# Editing a minibinder against nicotinamide N-methyltransferase

The target was nicotinamide N-methyltransferase from Neobatrachia.

Target sequence: MQTPYSTSQTYIDEFNPLDYYQTYYATGKGIFFGEWTEFVLRNLHETFGPGGVTGDILIDFGAGPTIYHLISACEVFNIIITSDFLEQNREQLEKWLRKDPDVLDWTHVVKFVCDLEGNSNGDNCEKKEATLRRKVTKVLKCDALAKKPYDPVPMPEADCLISCLCLEAPCRDLEDFTNTLKKFQELLKPGGHIIIQSVLNCTFYYVGSKLFSCLSLTKDDLEKAFKEAGYEIVKLKVKPRSEKSGMETADQDSYYYIHARKPQKH

Starting binder: MTFRRFREILEELREEFGLDDEDVFDAIMGVVDRAERQSGGDDEVSERFIELIVQLVSFLFGVDADEVRDFIRRRRGR

The predicted pose of the binder on its target:
């Protein structure tokens, strides 16, 4: 059975950020709580810490209502530009950045990253959140399918672009995915880094009671797309899904991390 | 121009254009600081880097890049 493609209008009308948080990230019961978040957070800690990836400007493409993928990055970039297609997601990001009442609770993932850094006391976790809030300077609309994803905003070139759990939603096929990666080249400085983390062999996912399609990609699809888009792959990790519960909610069978670079100028 | 002089011009720009968001301005100054550290002791600010800062100020504060560039150019010649 194949899930019908979820259009941009379907997302505008039906995607609920609070249901997304509850379905995937809520402590103790979210499908991504644990295995996914630990995979992502460990990979980013390694990338931005021992891996030495740093810079002035980082672009976060398709954040949804989430900030956990920025926690390690906020220590090593001066400027973070986060973005998402959906207004309701950008509203949640702004609320968290302002410390509005009833914001989504990310303290668990902040503590996890602080533990990885060897410094998880309460004051340091609060300082981490304050640093992240200070470093995120823009919350922009982006559109992966648009000719220029941030039009009409003239984007600065970034040292790093990250995208987590994003491109498989708007992209219909491998060609769309590859073309989006090509568009990202224009957002990066020569020698800049691109880091994508997402799922493999996923055909659908629910957000609360609402069903969405997912572009099903394999490891070979990723390698082909990144090479065709002109990137030099630095590292590709695939982690098989070990937690079998929740397959009826989202059917991915593995998770991936890919780190690649835009070629340097001659 | 020197990195010291460039920072002085950026502080004057801050005042002239009313760039009141301290965190955003400090982020831009962080970019300048990083460029100086990477220069290996070369104190001269490149034209490419000046243009990067012009574009960042314009992008982050929503001010006209041509006006920012003209401001810096005029102060550079003093």
């Amino acid at each position: 059975m194949q899930t019908p493609y979820s259009t941009s209008q379907t997302y505008i009308d039906e995607f609920n950020p609070l249901d997304y948080y509850q379905t995937y990230y809520a402590t103790g019961k979210g499908i991504f709580f644990g295995e996914w978040t630990e995979f992502v957070l460990r990979n980013l800690h390694e990338t931005f810490g021992p891996g030495g990836v740093t810079g002035d400007i980082l672009i976060d493409f398709g954040a949804g209502p989430t900030i956990y993928h920025l926690i390690s990055a906020c220590e090593v970039f001066n400027i973070i530009i986060t973005s998402d297609f959906l207004e309701q997601n950008r509203e949640q990001l702004e609320k968290w950045l302002r410390k509005d009442p009833d914001v989504l609770d990310w303290t668990h993932v902040v503590k996890f990253v602080c533990d990885l850094e060897g410094n998880s006391n309460g004051d340091n976790c609060e300082k981490k959140e304050a640093t992240l809030r200070r470093k995120v300077t823009k919350v922009l609309k982006c559109d992966a399918l648009a000719k220029k994803p941030y039009d009409p905003v003239p984007m600065p070139e970034a040292d790093c672009l990250i995208s987590c759990l994003c491109l498989e939603a708007p992209c219909r096929d491998l060609e769309d995915f590859t073309n989006t990666l090509k568009k990202f080249q224009e957002l990066l400085k020569p020698g800049g880094h691109i880091i994508i983390q997402s799922v493999l062999n996923c055909t659908f996912y629910y957000v609360g009671s609402k069903l969405f399609s997912c572009l099903s990609l394999t490891k070979d699809d990723l390698e082909k797309a990144f090479k065709e888009a002109g990137y030099e792959i630095v590292k590709l990790k695939v982690k098989p899904r070990s937690e079998k519960s929740g397959m009826e909610t989202a059917d991915q069978d593995s998770y991936y991390y890919i780190h690649a670079r835009k070629p340097q100028k001659h | 121009m020197t990195f010291r002089r460039f920072r002085e011009i950026l502080e004057e720009l801050r005042e002239e254009f009313g760039l009141d968001d301290e965190d955003v301005f400090d982020a831009i100054m962080g970019v300048v600081d990083r460029a100086e550290r990477q220069s290996g002791g070369d104190d001269e600010v490149s034209e490419r880097f000046i243009e990067l800062i012009v574009q960042l100020v314009s992008f982050l504060f929503g001010v006209d890049a041509d006006e920012v560039r003209d401001f810096i150019r005029r102060r550079r010649g003093r």

All structures and binding outcomes described here were computed, not measured.

## Round 1

The starting binder, as the first parent sequence, received p.Arg34Gln and p.Phe59Ile. Arg34 had touched target Gly55 and formed a salt bridge with Asp56. Phe59 had rested against target Ile81, Lys138, Leu140, Val153, Met155 and Pro156, with a backbone hydrogen bond to Lys138.

Computed binding went down. Gln34 touched Asp56 but could not pair charges with it, and Ile59 no longer reached Ile81 or Leu140. Either loss may have mattered.

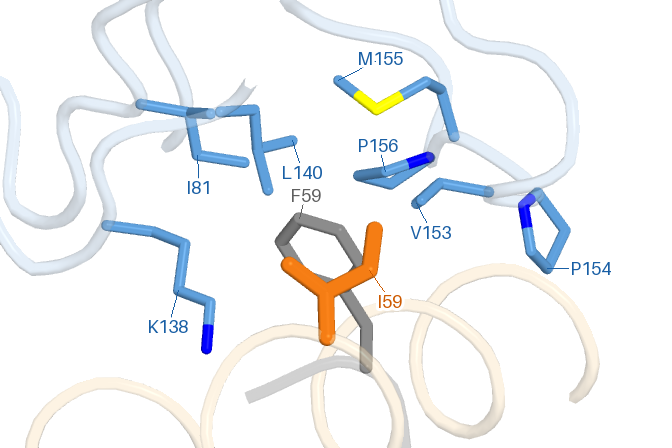
The p.Phe59Ile edit near target Ile81, Leu140 and Pro156, with the old side chain gray, the new one orange and target residues blue. Only one of the repeated predictions is pictured each time, with dashes for its possible hydrogen bonds; some don't hold up in repeat predictions, and the text doesn't count them.

## Round 2

The edits were p.Val31Ala and p.Phe59Tyr. Binder Val31 had lain against target Asp56 and Asn78, and Phe59 against the largely nonpolar patch around Leu140.

Predicted affinity fell sharply, and no reliable complex emerged. Alanine may have left a gap, or the tyrosine hydroxyl may have lacked a partner.

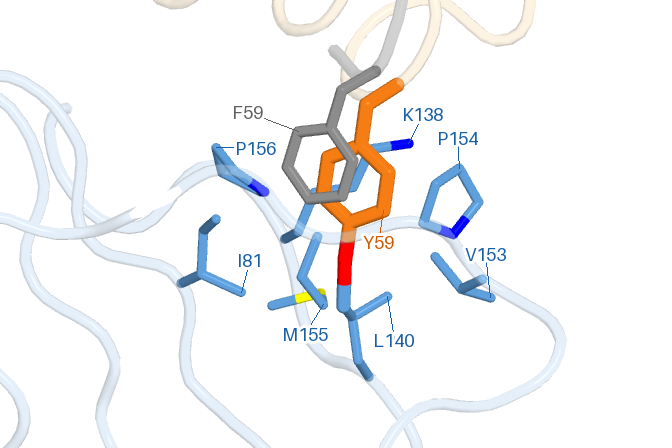
The p.Phe59Tyr edit near target Ile81, Leu140 and Val153.

## Round 3

This round combined p.Ile28Val, p.Leu56Arg and p.Phe59Leu. Binder Ile28 had made no consistent contact, Leu56 had touched target Ile79, and Phe59 had covered the nonpolar patch.

The variant was a far poorer predicted binder, with an uncertain placement. Arginine's charge beside hydrophobic Ile79 was a plausible cause, though the edits were not separated.

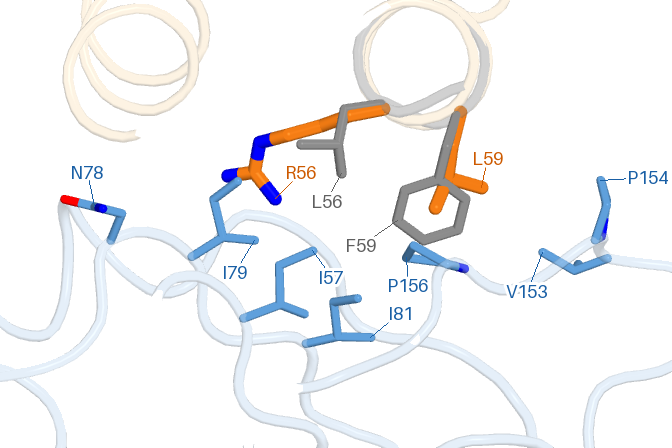
The p.Phe59Leu and p.Leu56Arg edits overlaid on the parent's pose, near target Ile57, Ile79 and Pro156.

## Round 4

Three binder residues without lasting target contacts were changed by p.Asp42Asn, p.Ser58His and p.Asp70Arg.

Predicted affinity held about level. None of the replacements engaged the target, which probably explained the tolerance, although binder Leu60 lost touch with target Ile79. The parent sequence was retained.

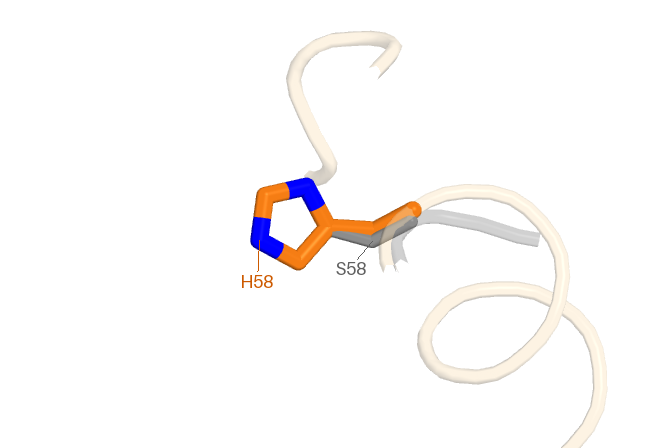
The p.Ser58His edit, with no target residue near enough to draw.

## Round 5

Next came p.Ala27Leu, p.Leu56Val and p.Leu60Ile. All three original residues had touched target Ile79, and Leu60 had also met Lys138.

Computed binding was essentially unchanged, and the edits were not kept. Leu27 reached target Arg134 and Lys135 and made a backbone hydrogen bond to Asn78. Val56 only grazed the target, while Ile60 stayed on Ile79 and hydrogen-bonded to Lys138 through its backbone. Gains and losses among these aliphatic residues may have balanced.

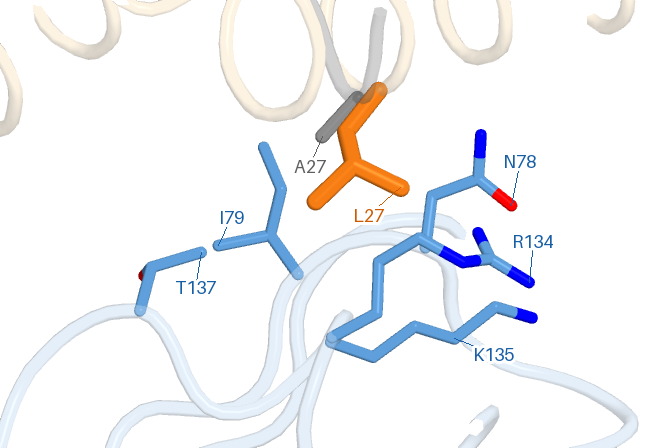
The p.Ala27Leu edit near target Asn78, Arg134 and Lys135.

## Round 6

The binder received p.Val31Phe, p.Leu52Trp and p.Leu60Gln. Val31 had contacted target Asp56 and Asn78, Leu52 had brushed Lys189, and Leu60 had met Ile79 and Lys138.

The set was predicted to impair binding. Phe31 extended to target Ile57 and Ile79, Trp52 hydrogen-bonded to the Glu157 backbone, and Gln60 bonded to Thr137. However, binder Leu56 left Ile79, and Phe59 lost its bond to Lys138. The larger rings may have displaced useful contacts while making their own.

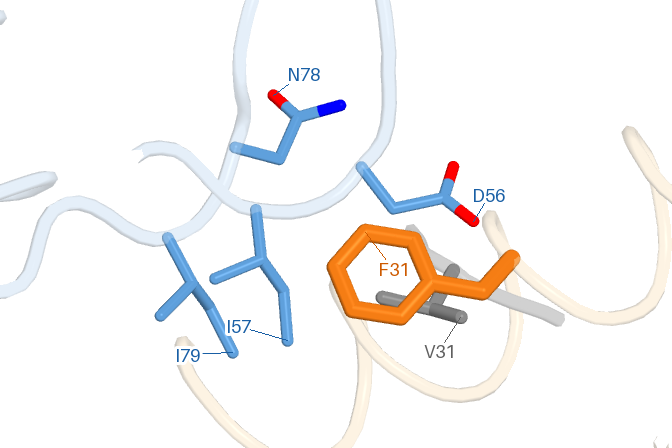
The p.Val31Phe edit near target Asp56, Ile57, Asn78 and Ile79.

## Round 7

Adjacent binder residues were changed by p.Phe59Ile and p.Leu60Ile. Phe59 had spanned the nonpolar patch, and Leu60 had adjoined target Ile79 and Lys138.

Predicted affinity was lower. Ile59 kept the backbone bond but missed target Ile81 and Leu140, and neither isoleucine packed against Lys138. Since Ile60 had appeared in a neutral variant, Ile59 was the likelier cause, perhaps because branching near the backbone restricted its fit.

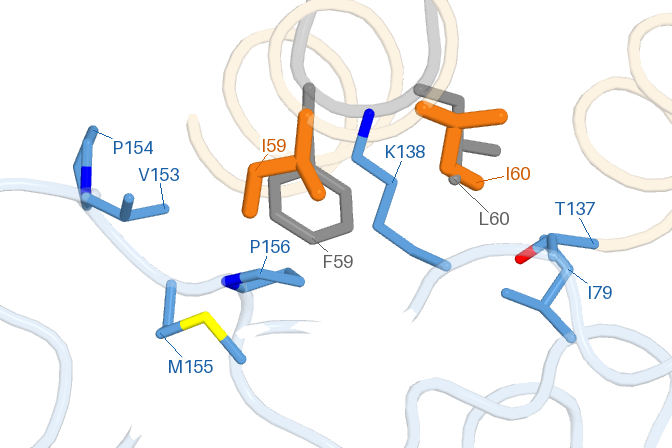
The p.Phe59Ile and p.Leu60Ile edits near target Ile79, Lys138 and Pro156.

## Round 8

Here p.Arg34Tyr accompanied p.Leu60Gln. Binder Arg34 had paired with target Asp56, and Leu60 had lain against Ile79 and Lys138.

Computed binding dropped steeply, leaving no dependable model of the complex. Removing a complementary charge while making a hydrophobic contact polar may have weakened separate parts of the interface.

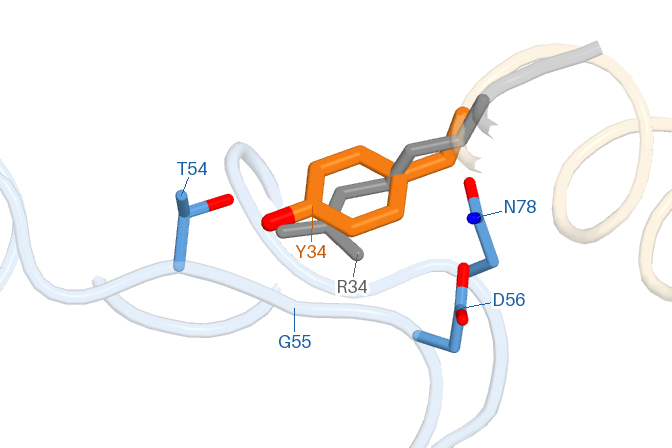
The p.Arg34Tyr edit near target Gly55, Asp56 and Asn78.

## Round 9

Tyrosines were introduced by p.Val31Tyr and p.Leu56Tyr. Binder Val31 had touched target Asp56 and Asn78, and Leu56 had touched Ile79.

Predicted affinity was much lower, and the binder could not be placed with confidence. The rings may have been too bulky to let the helices lie against the target.

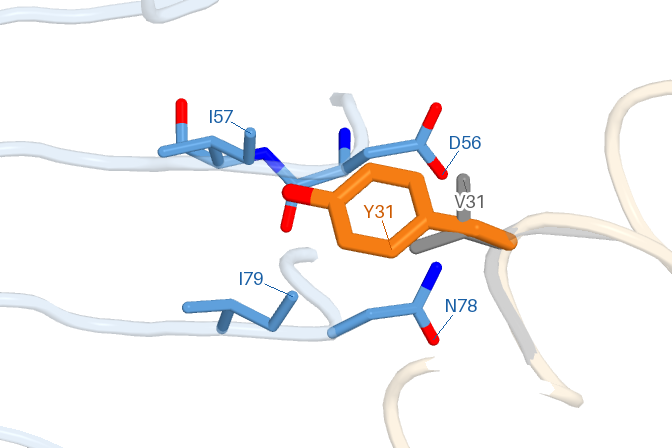
The p.Val31Tyr edit overlaid on the parent's pose, near target Asp56, Asn78 and Ile79.

## Round 10

The edits were p.Arg34Gly, p.Arg48Ala and p.Phe59Met. Binder Arg34 had supplied the salt bridge to target Asp56, Arg48 had sat near the like-charged Lys265, and Phe59 had occupied the nonpolar patch.

Together they were predicted to impair binding severely. Gly34 and Ala48 made no lasting contacts, while Met59 touched target Ile81, Val153 and Pro156 without bonding to Lys138. Any relief of repulsion was apparently outweighed, and glycine may also have loosened the helix.

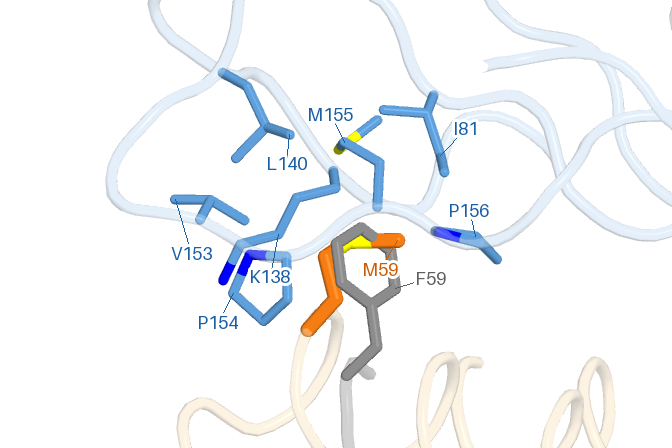
The p.Phe59Met edit near target Ile81, Val153 and Pro156.

## Round 11

This round brought p.Asp23Asn, p.Ala27Gly and p.Leu52Tyr. Binder Asp23 had touched target Arg134, Ala27 had rested on Ile79, and Leu52 had only skimmed Lys189.

Computed binding went up, and the variant became the parent sequence. Asn23 stayed against Arg134, and Tyr52 both packed against Lys189 and hydrogen-bonded to it. Gly27 made little contact, but binder Gly30 gained a backbone bond to target Asn78, while Phe59 lost its bond to Lys138. The tyrosine's polar tip or a closer helix approach could have helped.

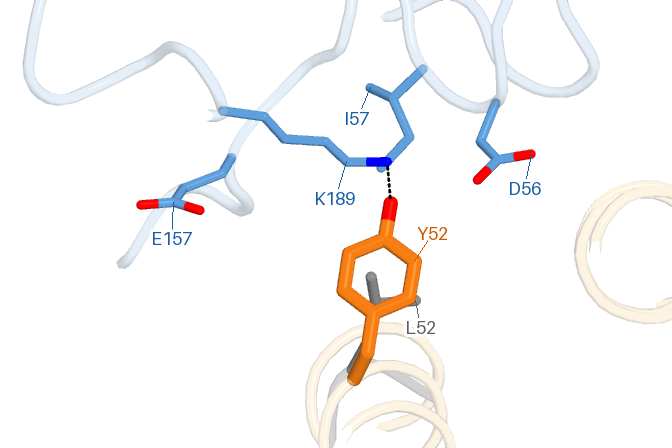
The p.Leu52Tyr edit near target Asp56, Ile57, Glu157 and Lys189.

## Round 12

The new parent sequence received p.Gly27Ser, p.Leu56Ala and p.Leu60His. Gly27 had brushed target Asn78 and Ile79, Leu56 had contacted Ile57, Ile79 and Pro156, and Leu60 had met Ile79 and Lys138.

Predicted affinity fell a long way. Ser27 hydrogen-bonded to the target's Asn78 backbone and His60 to Thr137, but Ala56 lost contact. The added polar bonds probably could not replace the hydrophobic packing.

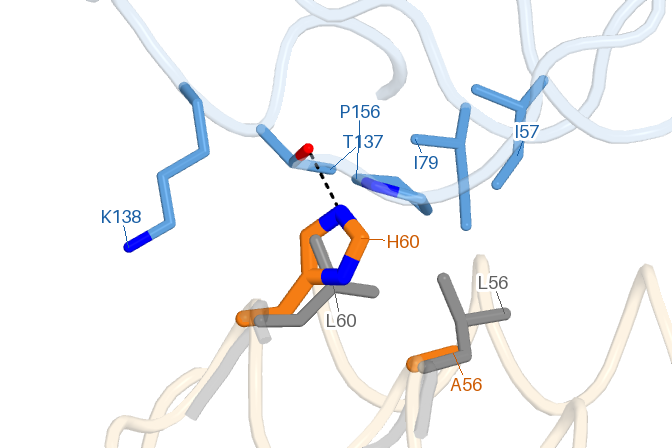
The p.Leu60His and p.Leu56Ala edits near target Ile57, Ile79, Thr137 and Pro156.

## Round 13

The edits were p.Gly27Ser, p.Tyr52Trp and p.Phe59Ile. Binder Gly27 had lain lightly against target Asn78 and Ile79, Tyr52 had bonded to Lys189, and Phe59 had covered the nonpolar patch.

This was a poorer predicted binder. Ser27 touched target Ile79, Trp52 packed broadly and bonded to the Glu157 backbone, and Ile59 again missed Ile81 and Leu140. Binder Gly30 lost its bond to Asn78, suggesting that the helix had shifted unfavorably.

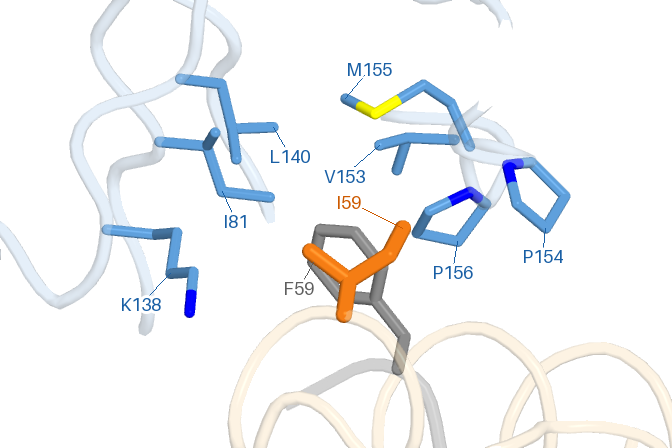
The p.Phe59Ile edit near target Ile81, Leu140, Val153 and Pro156.

## Round 14

The pair p.Val31Pro and p.Leu60Gln followed. Binder Val31 had touched target Asp56 and Asn78, and Leu60 had touched Ile79 and Lys138.

Computed binding went down markedly. Gln60 hydrogen-bonded to target Thr137 and Lys138, but Pro31 touched only Asp56, and binder Gly30 lost its bond to Asn78. Proline lacks a backbone amide hydrogen and may have distorted the helix.

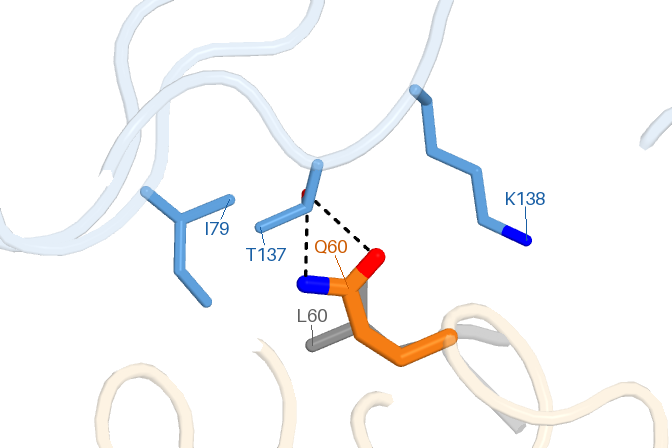
The p.Leu60Gln edit near target Ile79, Thr137 and Lys138.

## Round 15

The binder received p.Ser58Asn and p.Phe59Leu. Ser58 had made no regular contact, whereas Phe59 had stretched from target Ile81 and Leu140 to Pro156.

The pair was predicted to improve binding and was carried forward. Asn58 grazed target Pro154. Leu59 packed only against Pro156 but restored the backbone bond to Lys138. Binder Tyr52 now reached Pro156 and bonded to the Glu157 backbone, while Leu56 left Ile79.

The contacts did not fully explain the gain, though a smaller residue may have let the helix settle better. Leu59 alone was therefore unlikely to account for round 3.

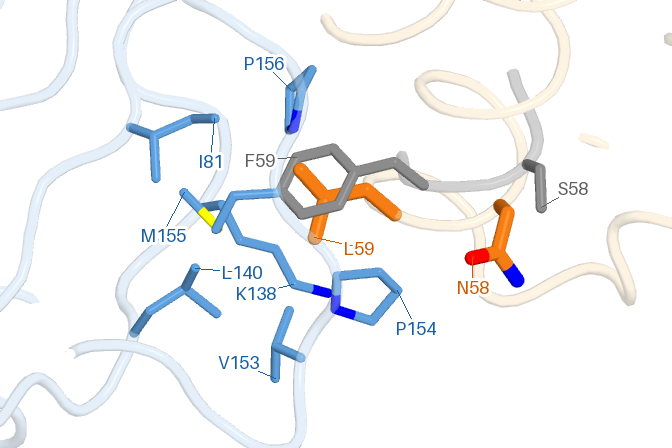
The p.Phe59Leu and p.Ser58Asn edits near target Lys138, Pro154 and Pro156.

## Round 16

This round combined p.Val31Thr, p.Arg34Lys and p.Tyr52Lys. Binder Val31 had touched target Asp56, Arg34 had formed a salt bridge with it, and Tyr52 had engaged Pro156, Glu157 and Lys189.

Predicted affinity was far lower. Thr31 stayed on target Asp56, Lys34 bonded to the Gly55 backbone, and Lys52 took over the salt bridge. The tyrosine's contacts and binder Gly30's bond to Asn78 disappeared, so preserving a charge pair was apparently insufficient.

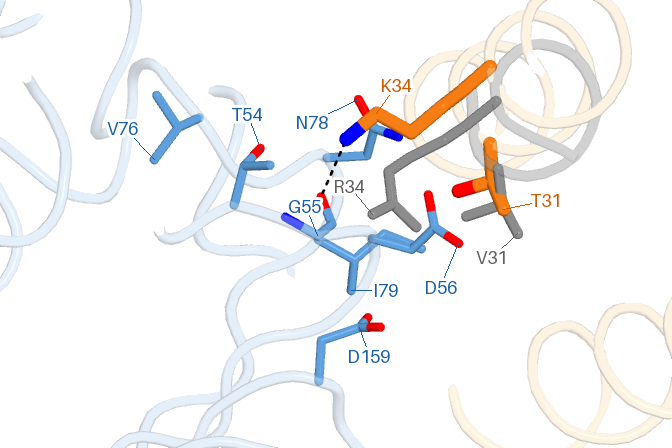
The p.Arg34Lys and p.Val31Thr edits near target Gly55, Asp56 and Asn78.

## Round 17

The edits were p.Tyr52Phe, p.Leu56Phe and p.Leu59Met. All three original residues had touched target Pro156. Tyr52 had also engaged Glu157 and Lys189, Leu56 had met Ile57, and Leu59 had bonded to Lys138.

Computed binding fell heavily, and no trustworthy arrangement was found. Loss of the tyrosine hydroxyl, crowding by Phe56 and methionine's flexibility could each have contributed.

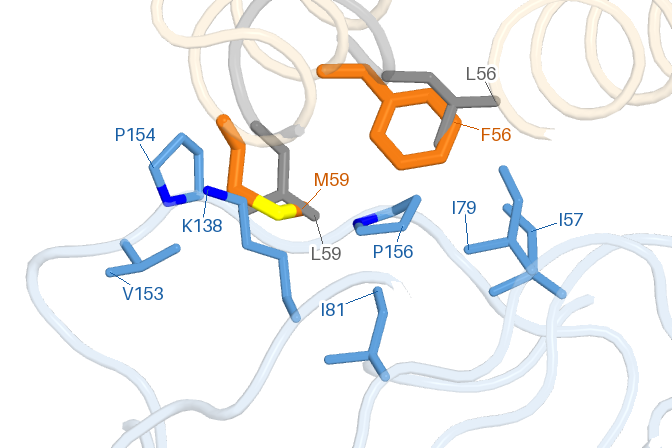
The p.Leu59Met and p.Leu56Phe edits near target Ile57, Ile79 and Pro156.

## The final design and the target's preferences

The best predicted binder came from round 15. It carried p.Asp23Asn, p.Ala27Gly, p.Leu52Tyr, p.Ser58Asn and p.Phe59Leu, had a confidently modelled interface, and exceeded the starting design in predicted affinity.

Final binder: MTFRRFREILEELREEFGLDDENVFDGIMGVVDRAERQSGGDDEVSERFIEYIVQLVNLLFGVDADEVRDFIRRRRGR

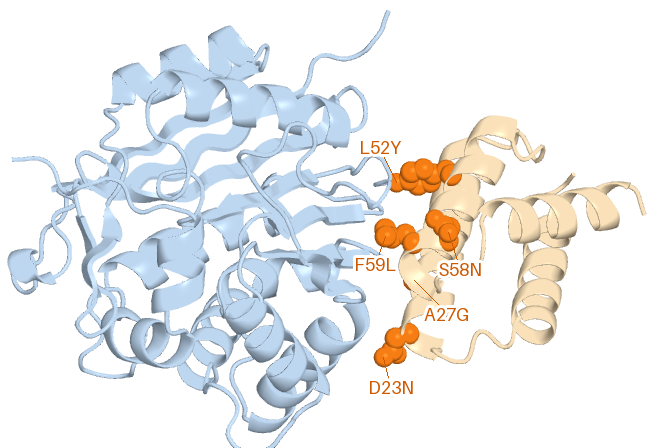
The final complex, with the target pale blue, the binder pale orange and side chains that differ from the start as orange spheres.

Because edits always came in groups, the preferences at individual positions remained inferences. On the binder's second helix, the predictions favored Arg34 opposite target Asp56, a compact Val31 beside it, and Gly27 with a backbone bond from Gly30 to target Asn78. Binder Asn23 and Val24 added contacts with target Arg134 and Thr137.

On the third helix, they favored Tyr52, offering a ring and a hydroxyl near target Pro156, Glu157 and Lys189. Medium-sized aliphatic residues suited binder positions 56, 59 and 60, ideally leucines, against target Ile57, Pro156, Ile79 and Lys138. Phenylalanine also served at 59.

The predictions argued against replacing binder Val31 or Arg34, against tryptophan or lysine at 52, against alanine, arginine or aromatics at 56, against isoleucine, methionine or tyrosine at 59, and against polar residues at 60. Extra hydrogen bonds did not rescue computed binding when the surrounding packing was disturbed.